# Substitutions in an antibody Fv against NrdH-redoxin

The target is NrdH-redoxin from Bacillaceae.

Target sequence: MDKEITLYGSDSCIYCSRAKEWLEKHQLEFIYKDISDETNMKEFDGYNVFGVPLAVIENKETNEVTMLNGFSPNKYEKEFL

Starting Fv, numbered sequentially along each chain: VH: EVQLQQSGAELVKPGASVKLSCTASGFTLTDYWMHWVKQRPEKGLEWIGRIDVKHGYPKYDPKFQDKATITADTSSNTAYLQLSSLTSEDTAVYYCAGGTNTGFVYWGQGTTLTVSS VL: DIQMTQSPASLSASVGETVTITCRASGNIDDDVAWYQQKQGKSPQLLVYNTDELADGVPSRFSGSGSGTQYSLKINSLQPEDFGSYYCQHLFLLPLTFGGGTKLEIK

The two are predicted to dock like this:
């Protein structure tokens, strides 16, 4: 099943870099949104989560939306592999 | 060495305002999201809010939204908690804490606020 | 808001015993659970994050576990320095909330 992945993050955030590297290593396409941009910050704020990185995953067949807050290899493996 | 150093104890009267400070050393405050936590013995730990220091954007627990103002000054590497319209319910120890992905890794030593008529 | 219901509120145990403290979340928290230790008169210190990951420098006698809405902190072979208060916290949706705490006392 195809998933649409949007990753909200910041250029000074080491866990955001790790999340990007993990997705790239596993050949998963994603949209990166840097929260230094005001539009991206407003979108991120609307999810009302702890902080970055935030992965927002939409299942294109069911329209279910899942959020992964923070980066953890275990969480990412459970969601994507 | 990484430290969060908080301002000293405060004794204030009801109705006043107070501004507590939390200065980072050994790291740059903009690399973390800074949180404020209230502790009273009978109430445990209560999250007040946090600020994204790099972008200057605070978020609060709604029950503190009219009580607390969180700011930061990147030039002095300091975060602030201002509490207004003080009452005896505001008597507590206040902690600043730094976190990113993994919970609150760094904690200040706490500032005791006593509100007494 | 998501609430964390922590139990027990207090616990007496002897050095060498194994204890377990639990937290129940009132909603989904995506395993974003941290545990803190607070000794009398001191700041809290992070023990566990992401449910089961130990913070740097935390002894392996501490372990976290759980999923869904049920989470636990286990302390194997209690040492004298382990007595104090323990708090769980979720770090998922704002506002962040802590459990009510567990005071662990020497028997």
């Amino acid at each position: 099943m195809d998933k649409e992945i949007t990753l909200y993050g910041s250029d000074s955030c080491i866990y955001c870099s790790r999340a990007k590297e993990w997705l790239e290593k596993h050949q998963l396409e994603f949209i990166y949104k840097d929260i230094s941009d005001e539009t991206n910050m407003k979108e991120f704020d609307g999810y009302n989560v702890f902080g970055v990185p935030l992965a927002v995953i939409e299942n294109k067949e069911t329209n279910e939306v899942t959020m992964l807050n923070g980066f953890s290899p275990n969480k990412y493996e459970k969601e994507f592999l | 060495e990484v430290q969060l150093q908080q301002s000293g104890a405060e004794l204030v009267k009801p109705g006043a305002s107070v501004k507590l400070s939390c200065t980072a050393s050994g790291f740059t405050l903009t690399d973390y999201w800074m949180h404020w936590v209230k502790q009273r013995p009978e109430k445990g730990l209560e999250w007040i809010g946090r600020i994204d220091v790099k972008h200057g954007y605070p978020k609060y627990d709604p029950k503190f939204q009219d009580k607390a103002t969180i700011t930061a000054d990147t030039s002095s590497n300091t975060a602030y908690l201002q509490l207004s319209s003080l009452t005896s319910e505001d008597t507590a120890v206040y902690y600043c804490a730094g976190g990113t992905n993994t919970g609150f890794v760094y904690w200040g030593q706490g500032t005791t606020l006593t509100v007494s008529s | 808001d998501i609430q964390m219901t922590q139990s027990p509120a207090s616990l007496s145990a002897s050095v060498g015993e194994t204890v377990t403290i639990t937290c129940r979340a009132s909603g989904n928290i995506d395993d974003d659970v941290a545990w803190y230790q607070q000794k009398q008169g001191k700041s809290p210190q992070l023990l566990v994050y992401n449910t089961d990951e130990l913070a740097d420098g935390v002894p392996s006698r501490f372990s976290g576990s759980g999923s869904g809405t049920q989470y636990s902190l286990k302390i194997n072979s209690l040492q004298p320095e382990d007595f104090g208060s323990y708090y769980c916290q979720h770090l998922f949706l704002l506002p962040l909330t802590f459990g009510g705490g567990t005071k662990l006392e020497i028997k």

All structures and binding outcomes described here are computed predictions, not measurements.

## 1. CDR-H1 and CDR-L1

Predicted affinity class for heavy W33→Y with light D30→N: improved. Tyrosine keeps the tryptophan's contacts with target F44 and G51 but leaves V52. Light N30 gives up a salt bridge to target K75 and hydrogen-bonds to the target M67 backbone, a role suited to an amide, which can donate as well as accept. Either substitution could explain the gain, and both enter the template, the best design so far.

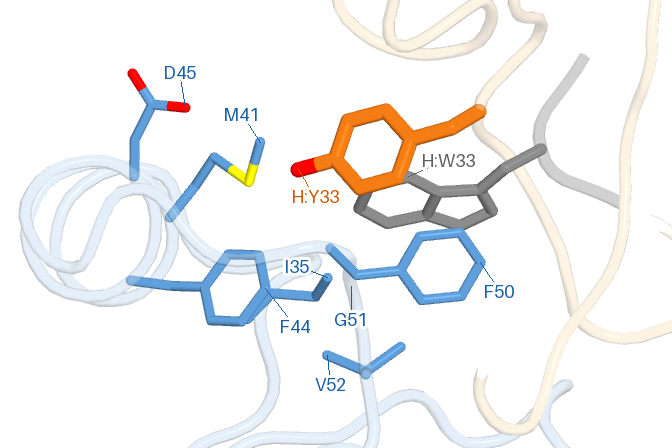
Heavy W33→Y near target F44, G51 and V52, with the old side chain gray, the new one orange and target residues blue. Dashes in these pictures mark polar contacts in a single prediction; the text goes by what most predictions agree on, which may be fewer bonds.

## 2. CDR-L3

When light F92→T and L96→Y go into the template, predicted affinity falls. Threonine loses contact with target M67 and a backbone hydrogen bond to target F50. Light Y96 adds hydrogen bonds to the target backbone from N48 to F50, but these apparently do not repay the cost of lost packing or of fitting a larger ring. Neither substitution is kept.

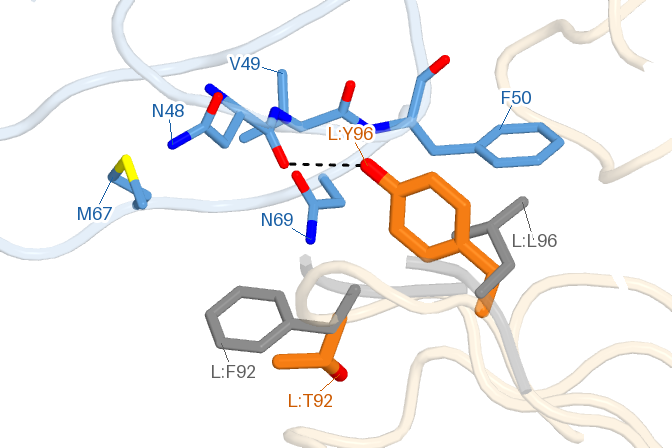
Light F92→T and L96→Y beside target N48, V49, F50, M67 and N69.

## 3. CDR-H3 and CDR-L3

Modelled binding after heavy F104→Y and light F92→H is on par with that of the template, which stays unchanged after any tie. Heavy Y104 leaves target F50, while light H92 loses target M67 and F50 but keeps its backbone bond to target N69. New contacts from heavy Y33 to target V52 may compensate.

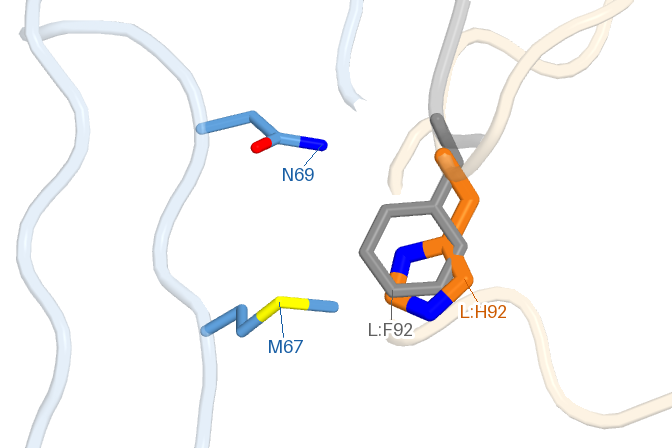
Light F92→H beside target M67 and N69.

## 4. CDR-H1, CDR-H2 and CDR-L3

Predicted affinity class for heavy Y32→L, heavy Y57→R and light F92→L: unaltered. Heavy L32 loses target I35. Heavy R57 stays against target M41 and trades a hydrogen bond to target E38 for a salt bridge to target D45, so it still has an acidic partner. Light L92 maintains contact with target M67, suggesting that an aliphatic side chain can serve there.

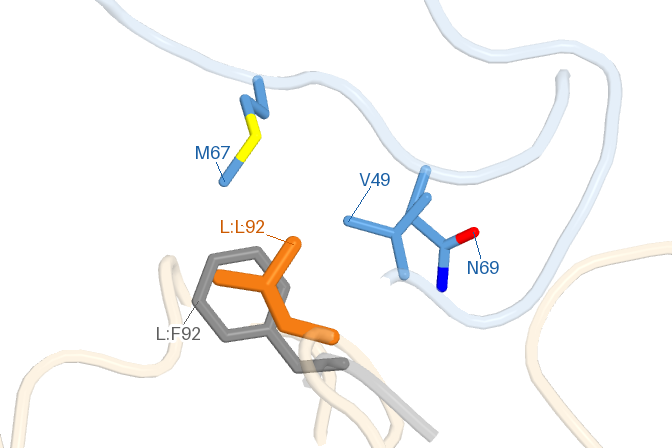
Light F92→L with target V49, M67 and N69.

## 5. CDR-H1 and CDR-L3

With heavy T28→S and light L93→K in the binder, expected affinity holds. Heavy position 28 has no stable contact in either form, and light position 93 only grazes target Y47, N48, V49 and M67. Such peripheral sites probably give a change in size or charge little to act on.

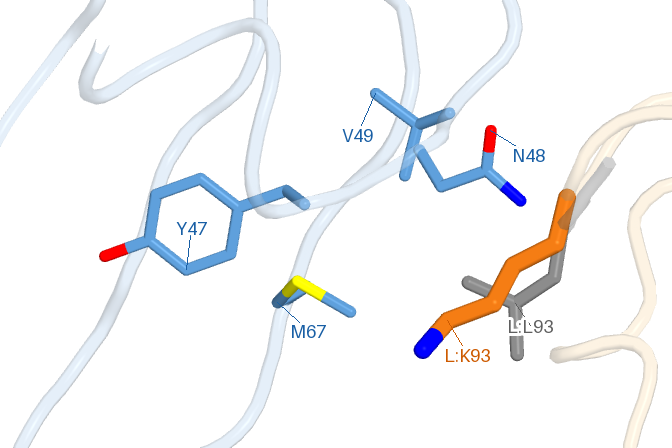
Light L93→K near target Y47, N48, V49 and M67.

## 6. CDR-H3

Computed binding after heavy T100→S and N101→Y matches that of the template. Serine, lacking threonine's methyl group, loosens its contact with target Y15. Tyrosine preserves the asparagine's contacts with target Y15 and F71 and extends over P53 and G70. The gain and loss may cancel.

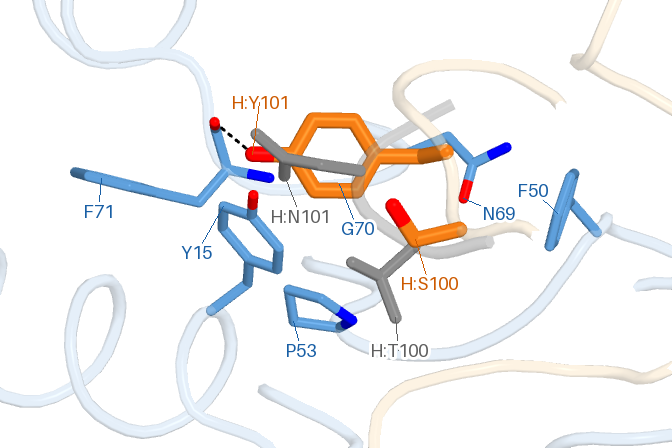
Heavy T100→S and N101→Y with target Y15, P53, G70 and F71.

## 7. CDR-H2, CDR-H3 and CDR-L1

Predicted affinity class for heavy Y57→I, heavy N101→D and light D32→N: unaltered. Isoleucine still meets target M41 but cannot hydrogen-bond to target E38. Heavy D101 keeps target Y15 and loses F71, while light N32 replaces the salt bridge to target K75 with a hydrogen bond. Each position retains part of its role, which may explain the tolerance.

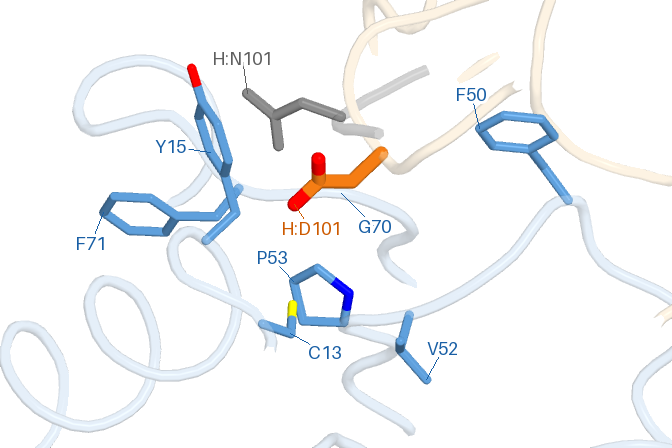
Heavy N101→D near target Y15, G70 and F71.

## 8. CDR-H1 and CDR-L2

When heavy T28→Y and light N50→D are introduced, modelled affinity holds. Even a large ring at heavy position 28 finds no lasting contact. Light D50 converts a hydrogen bond with target K75 into a salt bridge and also bonds to target S72. Light D32 already pairs with that lysine, so another acid may add little.

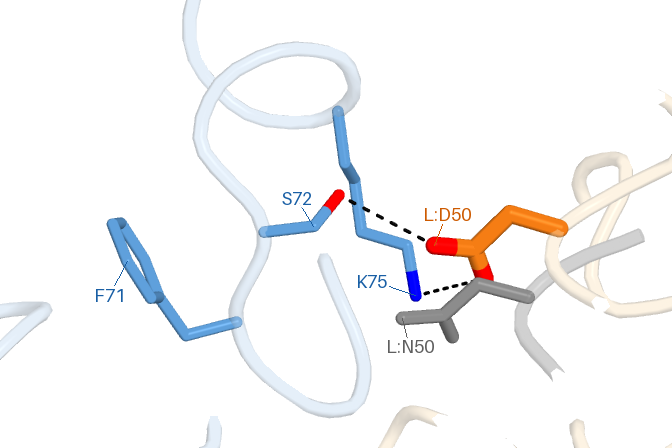
Light N50→D beside target F71, S72 and K75.

## 9. CDR-H3 and CDR-L3

Predicted binding after heavy N101→D and light F92→Y is worse than that of the template, and both are dropped. Heavy D101 moves from target Y15 and F71 to F50 and G70. Light Y92 keeps target M67 but loses the backbone bond to target F50. The same aspartate is tolerated in step 7, which casts suspicion on the tyrosine or the pairing without isolating either.

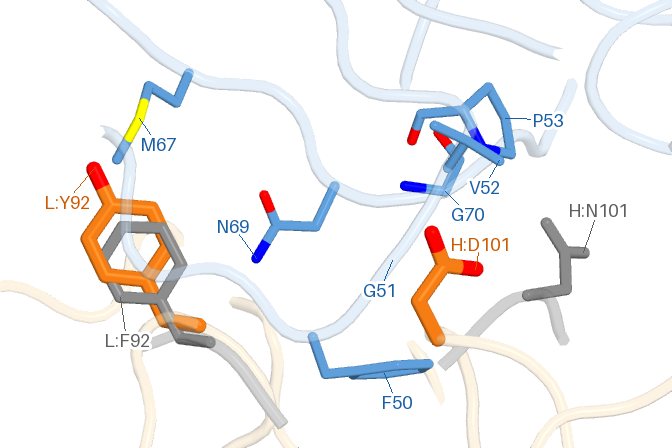
Heavy N101→D and light F92→Y with target F50, M67, N69 and G70.

## 10. CDR-H1 and CDR-L2

Predicted affinity class for heavy Y33→L with light E53→N: compromised. Leucine contacts target F50 instead of F44 and G51, and the shorter light N53 loses a hydrogen bond to target S72. A flat ring plausibly covers the phenylalanine and glycine better than a branched side chain does, although the lost bond may also matter. The template stands.

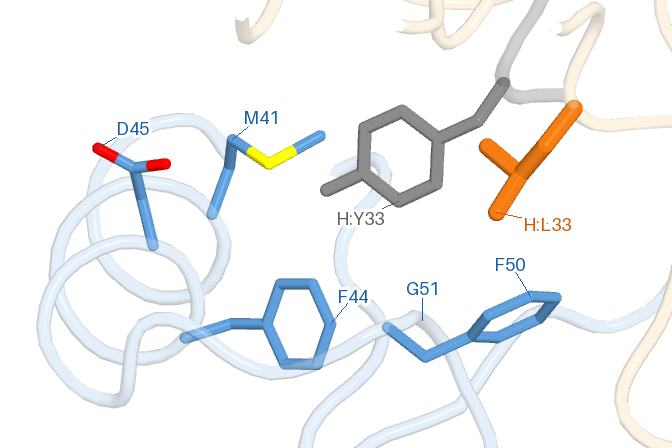
Heavy Y33→L near target F44, F50 and G51.

## 11. CDR-H1, CDR-H2 and CDR-L3

When heavy Y33→W, heavy Y57→L and light L94→Y go in together, expected affinity holds. Tryptophan covers target F44 and G51 and adds I35, so either ring appears to suit this patch. Heavy L57 retains target M41 but not E38. Light Y94 extends to target V49 and F50, while its backbone bonds to target N48 survive the change of side chain.

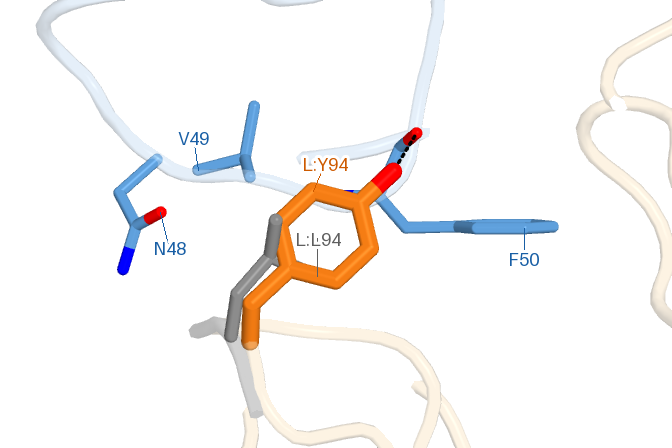
Light L94→Y beside target N48, V49 and F50.

## 12. CDR-H3, CDR-L2 and CDR-L3

Modelled binding after heavy G103→A, light N50→Q and light L91→V is better than that of the template, and all three are carried forward. The longer glutamine keeps a hydrogen bond to target K75 and reaches the target N69 backbone. Light V91 stays against target F50 but loses its own bond to target N69. Heavy A103, like the glycine, only brushes target F50, though it may stiffen the loop. The contributions cannot be separated.

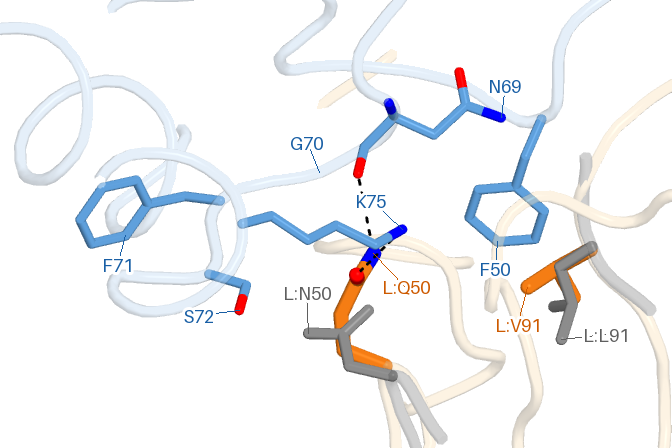
Light N50→Q and L91→V with target F50, N69 and K75.

## 13. CDR-H2, CDR-L1 and CDR-L3

Predicted affinity class for heavy K59→L, light D32→Y and light F92→Y: severely compromised. Leucine forfeits the lysine's salt bridge to target D45 and its hydrogen bonds to target D45 and N48. Light Y32 lies against target L68, N69 and K75 but cannot form the aspartate's salt bridge. Light Y92 keeps its backbone bond to target N69. Losing charge pairs on both chains is a likely cause, although light Y92 also accompanies the decline in step 9. None is kept.

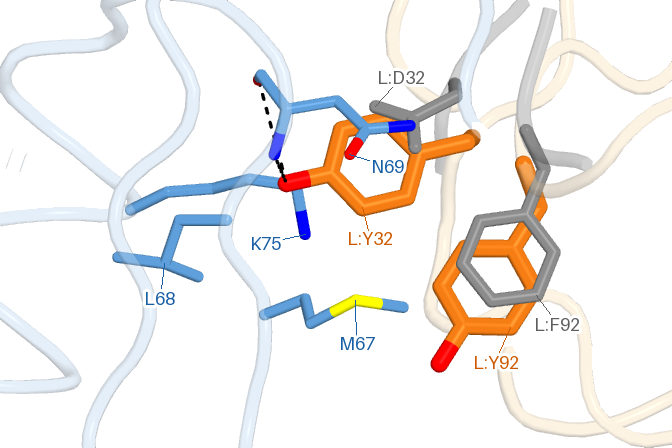
Light D32→Y and F92→Y beside target M67, L68, N69 and K75.

## 14. CDR-H3 and CDR-L2

With heavy A103→K and light Q50→N in the binder, computed affinity falls, so the template is retained. The shorter amide loses its bonds to target N69 and K75, and the lysine merely skims target Y15, with no acidic partner on the target. The Fv also shifts, and heavy Y32 leaves target I35 and S36.

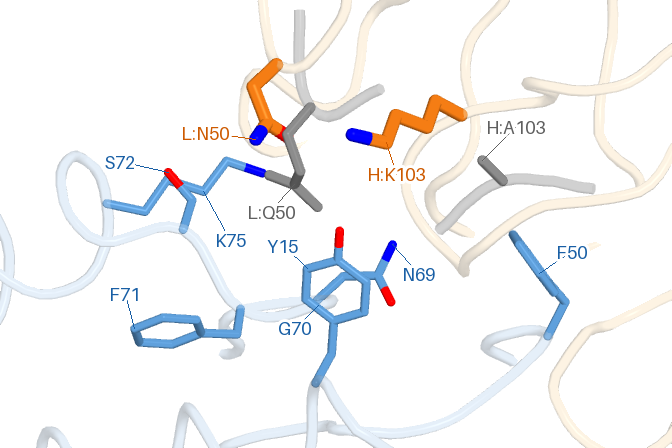
Heavy A103→K and light Q50→N with target Y15, F50, N69 and K75.

## 15. CDR-H2 and CDR-H3

Predicted binding after heavy Y57→S and A103→K is weaker than that of the template, and the pair is discarded. Serine is too short to keep the tyrosine's contacts with target E38 and K42, and lysine again only skims target Y15. Both designs carrying heavy K103 decline, suggesting that a long, charged side chain fits poorly here, though each also loses contacts through its other substitution.

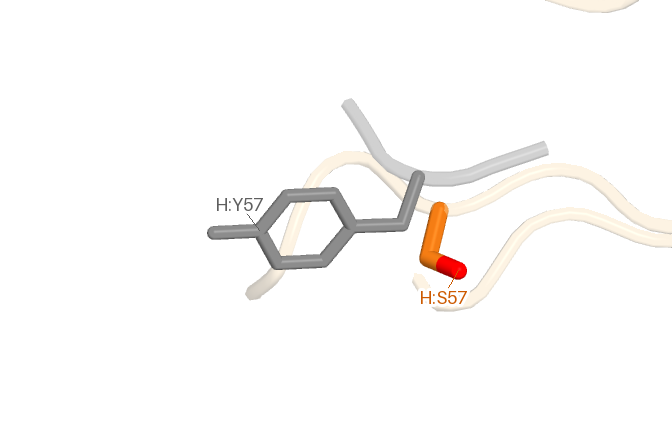
Heavy Y57→S, with the old binder overlaid on the new pose and no target residue close enough to draw.

## 16. CDR-H2 and CDR-L2

Predicted affinity class for heavy H55→I with light D52→Q: unaltered. Isoleucine keeps contact with target M41 but gives up E38, so nonpolar packing on the methionine may be enough to match histidine. Light Q52 comes just within reach of target N74, where the aspartate has no stable contact.

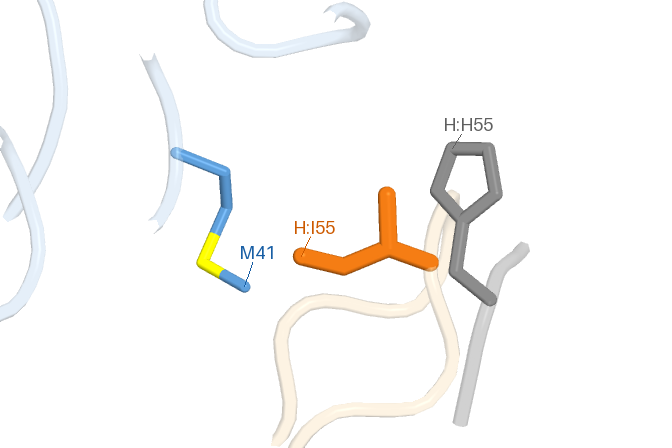
Heavy H55→I beside target M41, with the old binder overlaid on the new pose.

## 17. CDR-H2

When heavy D52→F and H55→F go into the binder, predicted affinity rises, and both are adopted. Heavy F52 adds target I35 to the existing M41 contact. Heavy F55 keeps target E38 and M41 and spreads over S36 and D37. Broader burial around the methionine probably outweighs the loss of heavy Y32 contacts with target I35 and S36, but neither ring is tested alone.

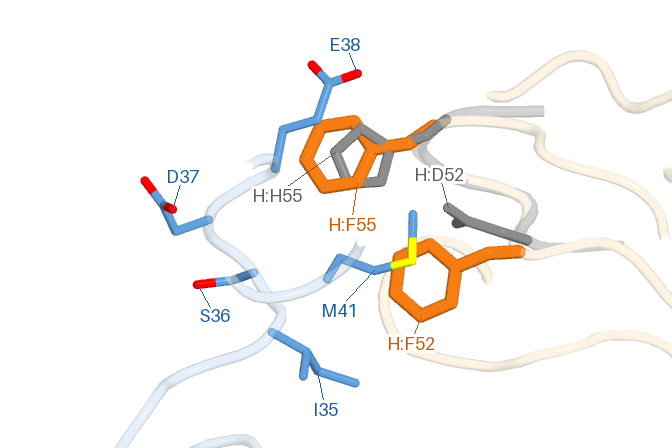
Heavy D52→F and H55→F with target I35, S36, D37, E38 and M41.

## The resulting design and the target's preferences

The design from step 17 is the best overall, with predicted binding far better than that of the starting Fv. It carries heavy W33→Y, D52→F, H55→F and G103→A, and light D30→N, N50→Q and L91→V.

Final sequence: VH: EVQLQQSGAELVKPGASVKLSCTASGFTLTDYYMHWVKQRPEKGLEWIGRIFVKFGYPKYDPKFQDKATITADTSSNTAYLQLSSLTSEDTAVYYCAGGTNTAFVYWGQGTTLTVSS VL: DIQMTQSPASLSASVGETVTITCRASGNINDDVAWYQQKQGKSPQLLVYQTDELADGVPSRFSGSGSGTQYSLKINSLQPEDFGSYYCQHVFLLPLTFGGGTKLEIK

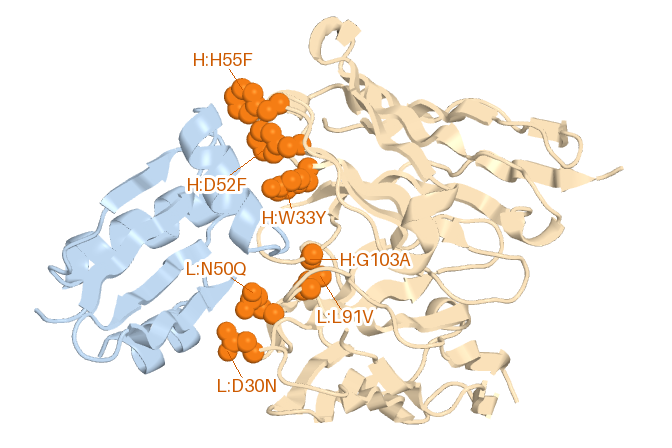
The final complex, with the target pale blue, the binder pale orange and side chains that differ from the start as orange spheres.

The predictions favor aromatic cover of the target's nonpolar patches: tyrosine or tryptophan at heavy 33 over target F44 and G51, and phenylalanines at heavy 52 and 55 around target M41. Target F50 is held by rings and aliphatic side chains from both chains, namely heavy H35 and F104 and light V91 and L96.

Around this packing, they favor matched charges and hydrogen-bonding amides. Heavy R50 and K59 pair with target D45, and light D32 with target K75. Light N30, light Q50 and heavy N101 bond to the target backbone at M67, N69 and F71, respectively.

Heavy 28 and light 93 appear permissive, and heavy 57 accepts arginine, isoleucine or leucine, all of which reach target M41. The change most strongly disfavored combines loss of the heavy K59 and light D32 salt bridges with tyrosine at light 92. The predictions also argue against leucine at heavy 33, serine at heavy 57, lysine at heavy 103, and light T92 with Y96, although each warning rests on substitutions made in combination.